# Reading a nanobody interface with YaaA

The starting design is a 122-residue nanobody that sits against the S4 domain-containing protein YaaA, touching it with all three CDR loops and one framework position. The structures and binding effects here are model predictions, so experiments could tell a different story.

Target sequence: MVQKIKIDTEYITLGQFLKLAELIDSGGMAKWFLSEYEIKVNGQQDQRRGRKLRAGDKISIQNAGSFEIV

Starting nanobody: EVQVVESGGGLVQPGGSLRLSCAASGFSSSFSIFRIGWYRQAPGNQHERVAIIYNELPLPYPDSVKGRFTISRDNAKNTGYLQMNSLKSEDTAVYYCATTLLDRDGIRYDYWGQGTQVTVSS

A model of the two together, with the target as the first chain:
């Protein structure tokens, strides 16, 4: 099961994605979340808050599931 | 019609325990429960996020409940649980369950229960 995250901009950052997916309550929690959980972007681990995500990018978070930017 | 119903609230003494249940029903087998969350609201305050389980991943708890509350789910019963231990008077609130369903296309739908009262008083 893959949750689709719609964006209306060219990209969002990984930190912005965490808030949009409701994995964190505020942008300030992103640094803490990224220190605690392994995240893969398009199959490669990426823990950078500023990582740019564009339509078609796939994000997986261990035990939470998968997401696709659309 | 999709329904989310909380149960298990009540009156308990400080140091006691309660287990809240959140049962989701009224949706077809083409939907799945993706996320279950518990929130609470004391009089005069805004909602506080208490616990969330995102698919099979419990998210970290706020400091106010960390080490005392545990979220879990039973997918066969479409039910989420909040085990609340070492209860304090500060935990007195109405507790709400929110459930996120995904359809086959990955579109999310959020449903809220009407809440269950928890009162911690000696």
């Amino acid at each position: 099961m893959v949750q689709k995250i719609k964006i209306d901009t060219e990209y969002i950052t990984l930190g912005q994605f965490l808030k949009l997916a409701e994995l964190i309550d505020s942008g300030g929690m992103a640094k803490w979340f990224l220190s605690e959980y392994e995240i893969k972007v398009n199959g490669q681990q990426d823990q950078r808050r500023g990582r740019k995500l564009r339509a078609g990018d796939k994000i997986s978070i261990q035990n939470a599931g998968s997401f696709e930017i659309v | 019609e999709v329904q989310v119903v909380e149960s298990g609230g009540g009156l308990v003494q400080p140091g006691g325990s309660l287990r809240l249940s959140c049962a989701a029903s009224g949706f077809s087998s083409s939907f799945s429960i993706f996320r279950i969350g518990w929130y609470r609201q004391a009089p005069g305050n805004q909602h506080e996020r208490v616990a969330i389980i995102y698919n099979e991943l419990p998210l970290p708890y706020p400091d106010s409940v960390k080490g005392r509350f545990t979220i879990s789910r039973d997918n066969a019963k479409n039910t989420g649980y909040l085990q609340m231990n070492s209860l304090k008077s500060e935990d007195t609130a109405v507790y709400y369950c929110a459930t996120t369903l995904l359809d086959r296309d990955g579109i999310r739908y959020d449903y809220w229960g009407q809440g269950t009262q928890v009162t911690v008083s000696s």

Numbering runs sequentially along each chain, not by an antibody scheme. Residues belong to the nanobody unless marked as the target's.

CDR2 supplies most of the packing: Tyr54 lies against target Leu23, Ala64 and Phe67, while Leu57 and Pro60 reach target Tyr37. Arg35 and Arg108 form salt bridges with target Glu22, and framework Arg49 pairs with target Asp25. Each variant is made from, and compared with, the best design so far, called the baseline.

## Variant 1

Q: What's the binding verdict on p.Tyr54Asn with p.Arg108His?

A: Unfavorable: weaker predicted binding. Tyr54 combines packing with hydrogen bonds to target Gln3 and Ala21, and Arg108 pairs with target Glu22. The variant cannot be placed reliably, but losing a large ring and a dependable positive charge is plausibly costly.

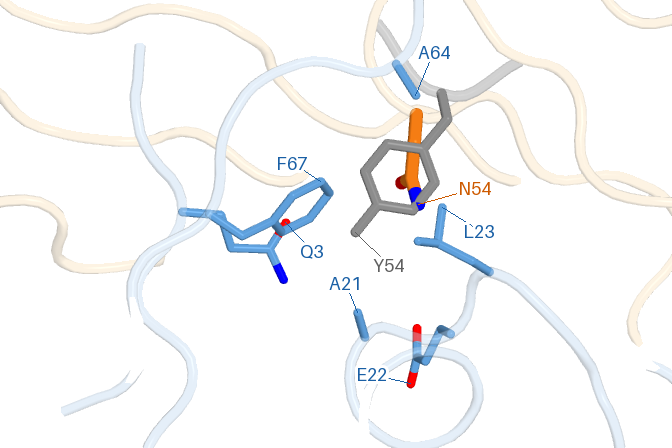
Close-up of p.Tyr54Asn, with the old side chain gray, the new one orange, and target residues, including Leu23, Ala64 and Phe67, blue. Each close-up shows one of several predicted models, with close polar atoms joined by dashes; the description keeps to bonds found in a majority of the models.

## Variant 2

Q: What do p.Asn55Trp and p.Pro58Ala do to affinity?

A: They reduce predicted affinity. In the baseline's CDR2, Asn55 rests on target Ala64 and Pro58 grazes target Tyr37. No trustworthy arrangement emerges, so crowding or a looser loop is only a guess.

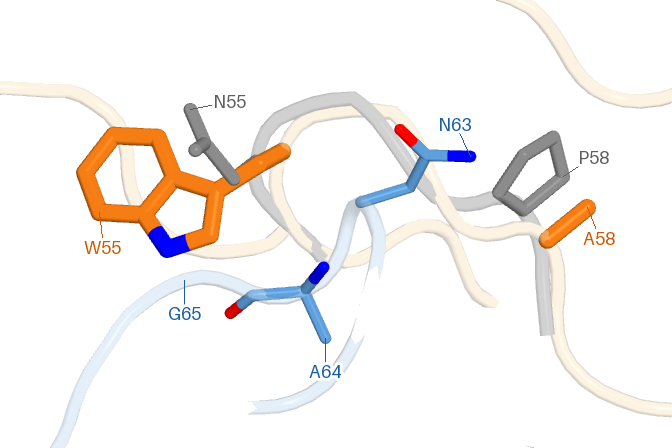
Replacements p.Asn55Trp and p.Pro58Ala beside target Asn63, Ala64 and Gly65.

## Variant 3

Q: Would p.Arg35Tyr with p.Glu56Leu make a stronger or weaker candidate?

A: Weaker, the model suggests. Tyrosine cannot reproduce the salt bridge from CDR1's Arg35 to target Glu22. Glu56 bonds to target Asn63 through backbone atoms, which leucine also has, but the variant's contacts are uncertain.

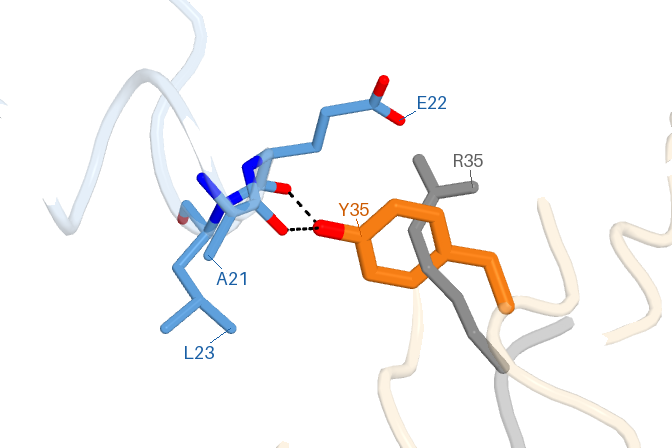
Replacement p.Arg35Tyr near target Ala21, Glu22 and Leu23.

## Variant 4

Q: Should p.Ser32Glu with p.Thr100Arg bind worse than the baseline?

A: No, it is predicted to bind far better, and becomes the baseline. In CDR3, Thr100 has no lasting contact, whereas Arg100 forms a salt bridge with target Glu22. In CDR1, Glu32 leans on target Met1, which serine only brushes. The charge pair is an attractive explanation, though neither replacement is tested alone.

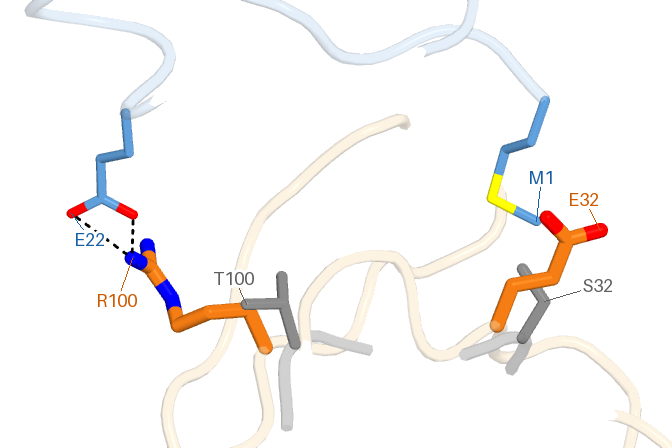
Replacements p.Ser32Glu and p.Thr100Arg with target Met1 and Glu22.

## Variant 5

Q: Is the binder improved by p.Arg35Lys and p.Asn55Leu?

A: It appears not; computed binding worsens greatly. Lys35 forms a salt bridge with target Glu22, where Arg35 now only packs. Leu55 keeps contact with target Ala64 and adds target Met1, but loses asparagine's hydrogen bond to the former's backbone. Position 55 may prefer a small polar residue.

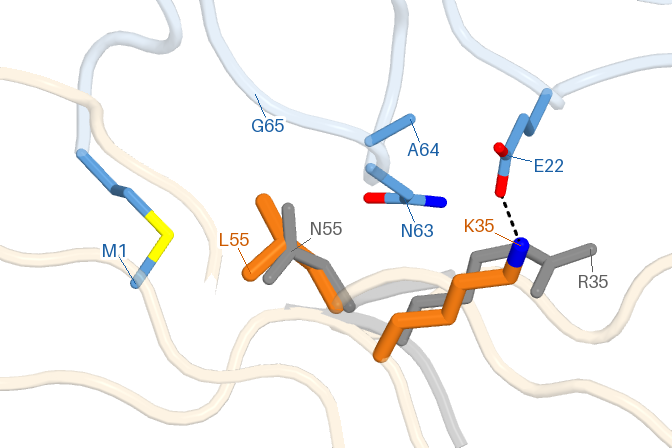
Replacements p.Asn55Leu and p.Arg35Lys with target Met1, Glu22 and Ala64.

## Variant 6

Q: What's the verdict on p.Glu32Leu with p.Arg108Tyr?

A: Unfavorable: much weaker modelled binding. Leu32 still meets target Met1. Tyr108 lies against target Gln3, giving up arginine's hydrogen bond to the backbone of target Leu20, and CDR2 loses contacts too. Arginine's reach and hydrogen-bond donors may suit this site better.

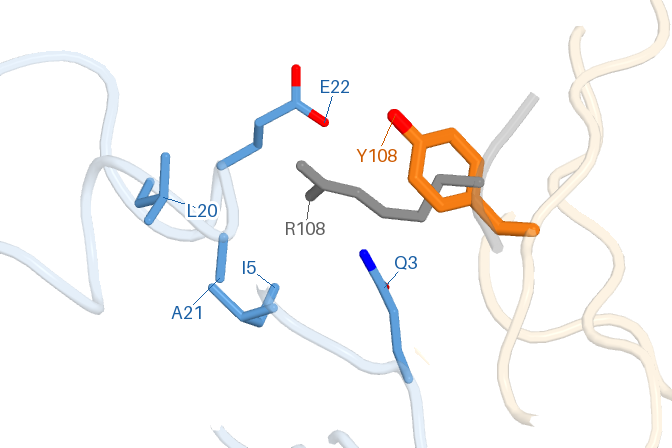
Replacement p.Arg108Tyr near target Gln3, Leu20 and Glu22.

## Variant 7

Q: How do p.Asp103Gly and p.Gly106Asp affect affinity?

A: They leave predicted affinity about the same, and the baseline stays. In CDR3, position 103 loses a faint touch on target Met1, and position 106 its backbone hydrogen bond with target Lys4. New bonds from Pro58 to target Tyr37 and from Arg108 to target Gln3 may compensate.

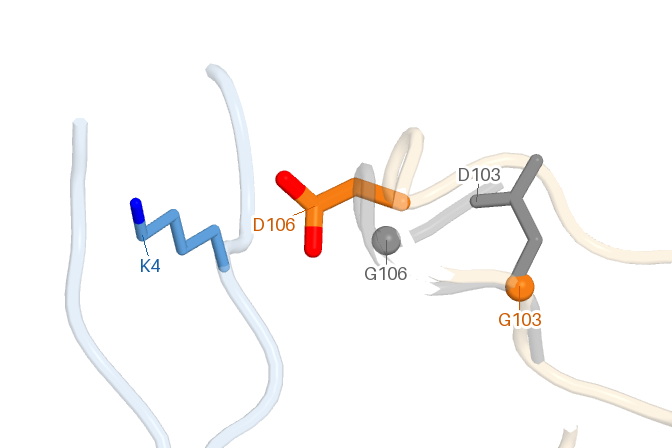
Replacements p.Gly106Asp and p.Asp103Gly near target Lys4, with the old binder overlaid on the new pose.

## Variant 8

Q: Is a candidate carrying p.Phe34Tyr and p.Arg35Phe stronger or weaker?

A: Neither; its predicted binding is about equivalent, and it is not kept. Either ring at position 34 rests on target Gln3, while Phe35 lets go of target Glu22. Arg35 seems dispensable here, perhaps because Arg100 now pairs with that acid.

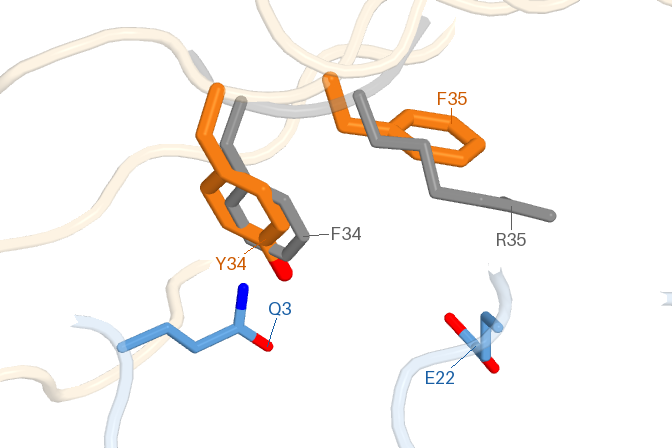
Replacements p.Phe34Tyr and p.Arg35Phe with target Gln3 and Glu22.

## Variant 9

Q: Should p.Pro60Tyr with p.Ile107Trp fall behind the baseline?

A: No, it is expected to bind better, and both replacements carry forward. Unlike isoleucine, Trp107 in CDR3 reaches target Lys4 and Val70. Tyr60 gives up proline's contact with target Trp32 without finding a steady partner, while Arg49 gains bonds to the backbone of target Glu22 and Ile24. Tryptophan's broad surface may help, but its share is unknown.

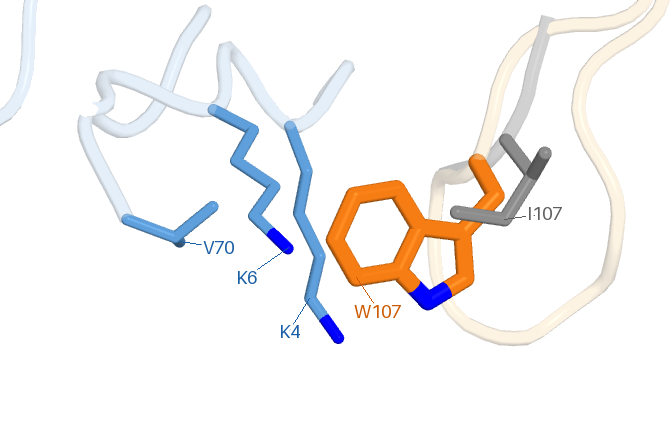
Replacement p.Ile107Trp beside target Lys4, Lys6 and Val70.

## Variant 10

Q: Do p.Phe34His and p.Asp110Arg improve the binder?

A: Apparently not; predicted binding worsens. Arg110 turns a like-charge encounter with target Glu22 into a salt bridge. However, His34 trades packing against target Gln3, Gly65 and Phe67 for a hydrogen bond to that glutamine, and Arg49 loses its new bonds. These losses may outweigh the better charge match.

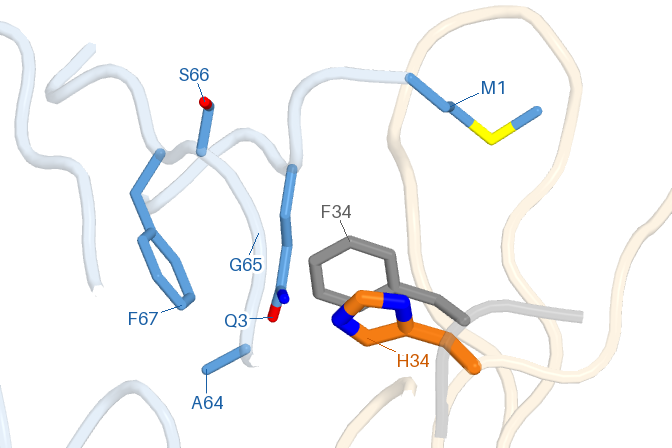
Replacement p.Phe34His near target Gln3, Gly65 and Phe67.

## Variant 11

Q: What's the binding verdict on p.Ser30Phe with p.Asp103Met?

A: Unfavorable: far weaker computed binding. Ser30 in CDR1 has no steady partner, and Phe30 merely skims target Met1, as position 103 does before and after. Contacts shuffle elsewhere, but they do not clearly explain so large a drop.

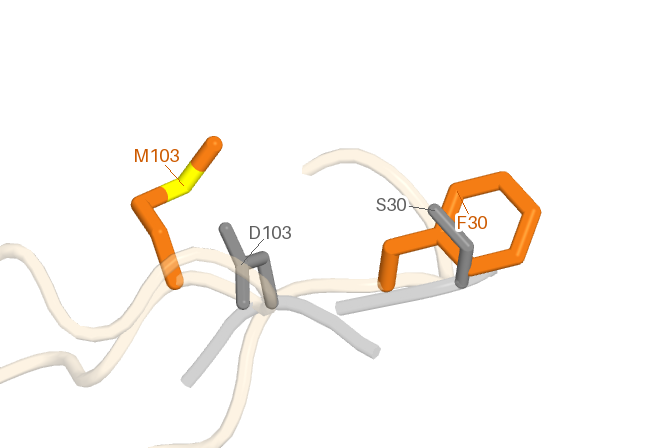
Replacements p.Asp103Met and p.Ser30Phe, with no target residue near enough to draw.

## Variant 12

Q: What happens to affinity with p.Leu57Thr and p.Leu59Asn?

A: It is predicted to fall. Together these CDR2 leucines cover target Leu23, Phe33, Tyr37, Asn63 and Ala64. Thr57 retains only packing against target Asn63, and Asn59 makes hydrogen bonds to target Tyr37 and Asn63 instead of packing. Polar side chains probably suit this largely hydrophobic patch less well.

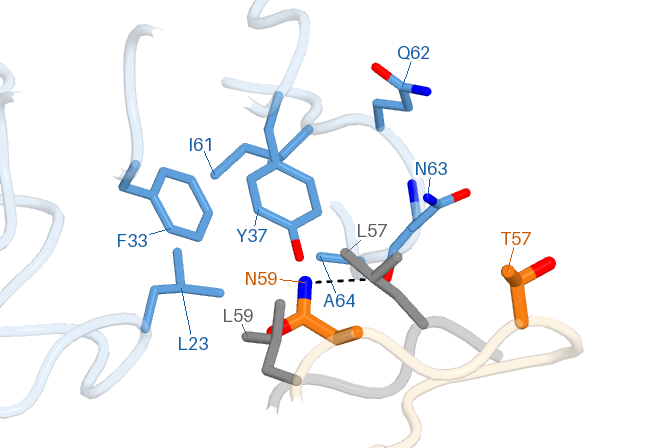
Replacements p.Leu59Asn and p.Leu57Thr among target Leu23, Phe33, Tyr37 and Asn63.

## Variant 13

Q: Would p.Leu102Ser with p.Trp107Asp give a stronger or weaker candidate?

A: Stronger, by prediction, so this becomes the baseline. Ser102 releases leucine's contacts with target Met1 and Gln3. Asp107 exchanges tryptophan's packing for a salt bridge with target Lys6. The nanobody also shifts, bringing Phe34 against target Glu22, so the gain may reflect repositioning as well as charge pairing.

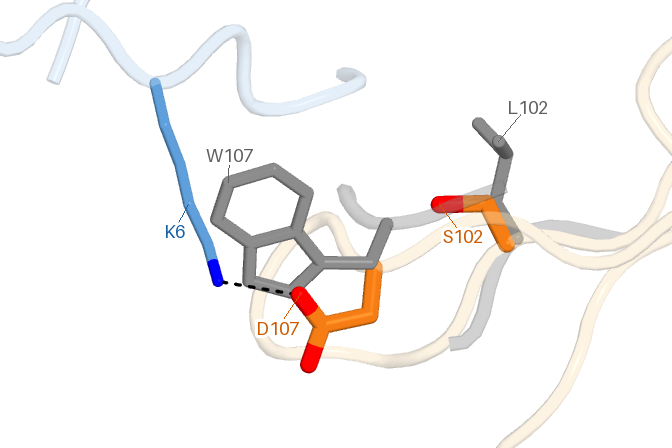
Replacements p.Trp107Asp and p.Leu102Ser with target Lys6, the old binder overlaid on the new pose.

## Variant 14

Q: Should p.Tyr60Pro with p.Ser102Leu bind worse than the baseline?

A: Yes, far worse in the model. Tyr60 now lies against target Met29 and Trp32 and hydrogen-bonds to the backbone of target Leu23. Proline touches target Trp32 and Tyr37 but cannot donate that bond. Leu102 regains target Gln3, and Phe34 returns to target Phe67, suggesting that the shift is partly undone.

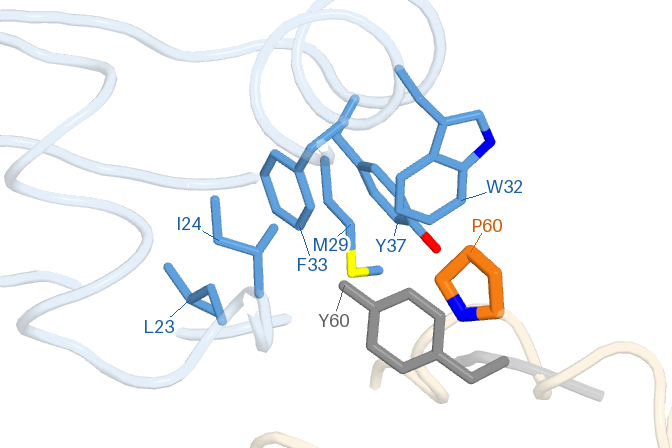
Replacement p.Tyr60Pro near target Leu23, Met29, Trp32 and Tyr37.

## Variant 15

Q: Is the binder improved by p.Phe34Trp and p.Arg108Lys?

A: It appears not; predicted binding drops sharply. Phe34 fits against target Gln3 and Glu22. Arg108 pairs with that glutamate and hydrogen-bonds to target Gln3, Leu20 and Ala21. The variant's placement is unresolved, but lysine probably cannot sustain this network, and tryptophan may be too bulky.

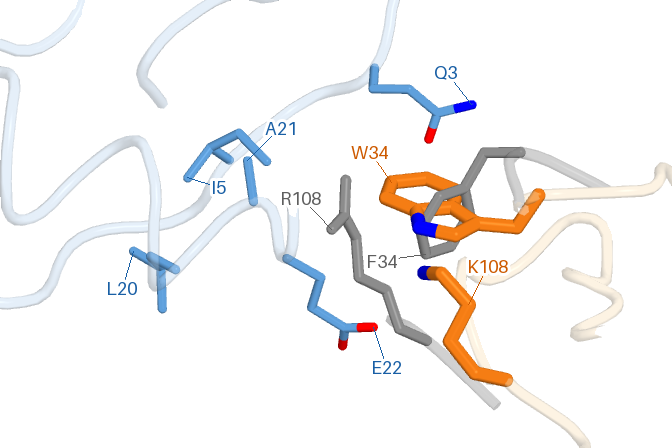
Replacements p.Arg108Lys and p.Phe34Trp with target Gln3, Leu20, Ala21 and Glu22.

## Variant 16

Q: What's the verdict on p.Phe34Ser with p.Tyr60Pro?

A: Unfavorable: much weaker predicted binding. Ser34 loses target Glu22 and scarcely reaches target Gln3. Pro60 keeps target Trp32 but loses tyrosine's contacts with target Leu23 and Met29. A second large drop involving Pro60 suggests that Tyr60 matters, although neither variant isolates it.

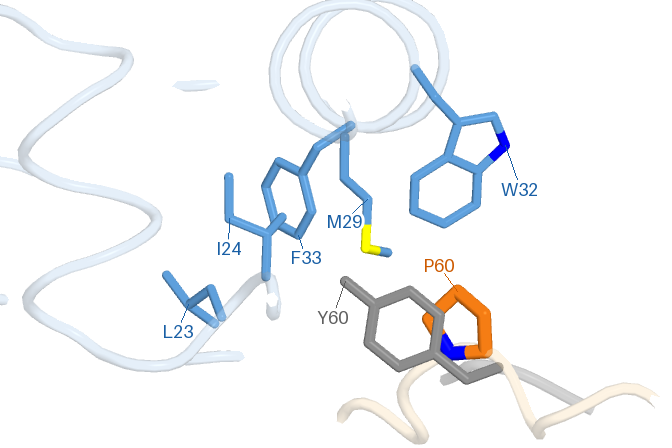
Replacement p.Tyr60Pro beside target Leu23, Met29 and Trp32.

## Variant 17

Q: What do p.Tyr54His and p.Asn55Phe do to affinity?

A: They greatly reduce computed affinity. Tyr54 nestles among target Ala21, Glu22, Leu23, Ala64 and Phe67, and Asn55 bonds to the backbone of target Ala64. No dependable complex emerges; a smaller ring beside a bulkier neighbor may spoil the fit.

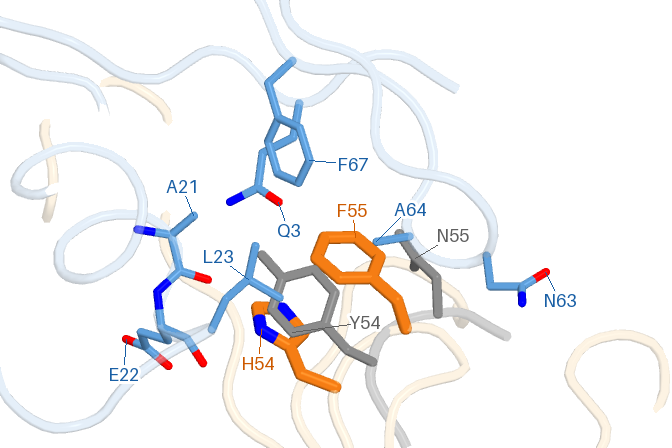
Replacements p.Tyr54His and p.Asn55Phe among target Ala21, Leu23, Ala64 and Phe67.

## What this target wants

Variant 13 is the overall best, with far better predicted binding than the start. Relative to that start, it carries p.Ser32Glu, p.Pro60Tyr, p.Thr100Arg, p.Leu102Ser and p.Ile107Asp.

Final nanobody: EVQVVESGGGLVQPGGSLRLSCAASGFSSSFEIFRIGWYRQAPGNQHERVAIIYNELPLYYPDSVKGRFTISRDNAKNTGYLQMNSLKSEDTAVYYCATRLSDRDGDRYDYWGQGTQVTVSS

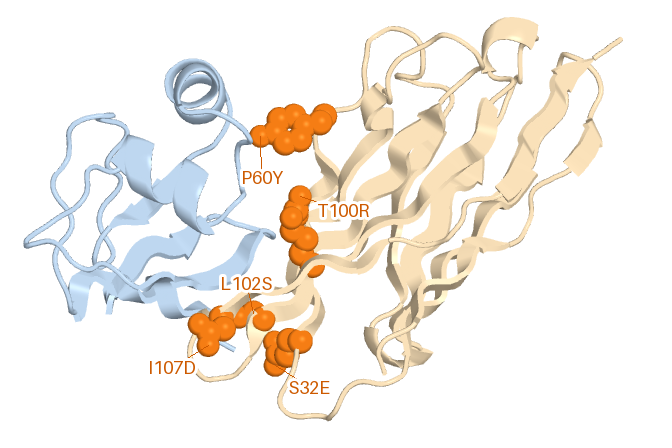
The final complex, with the target pale blue, the binder pale orange, and side chains that differ from the start as orange spheres.

The predictions favor a CDR2 that covers the target's hydrophobic surface: tyrosines at 54 and 60 that both pack and hydrogen-bond, leucines at 57 and 59, and a compact, polar Asn55. In CDR1, they favor a phenylalanine-sized ring at 34.

Around that core, they favor matched charges: Arg100 and Arg108 facing target Glu22, Arg35 and Arg49 facing target Asp25, and Asp107 facing target Lys6, accompanied by a small Ser102.

They disfavor shrinking Tyr54, putting hydrophobic bulk at 55, making 57 and 59 polar, replacing Arg108, or restoring Pro60 in the final arrangement. Because every variant pairs two replacements, each single-position preference remains an inference.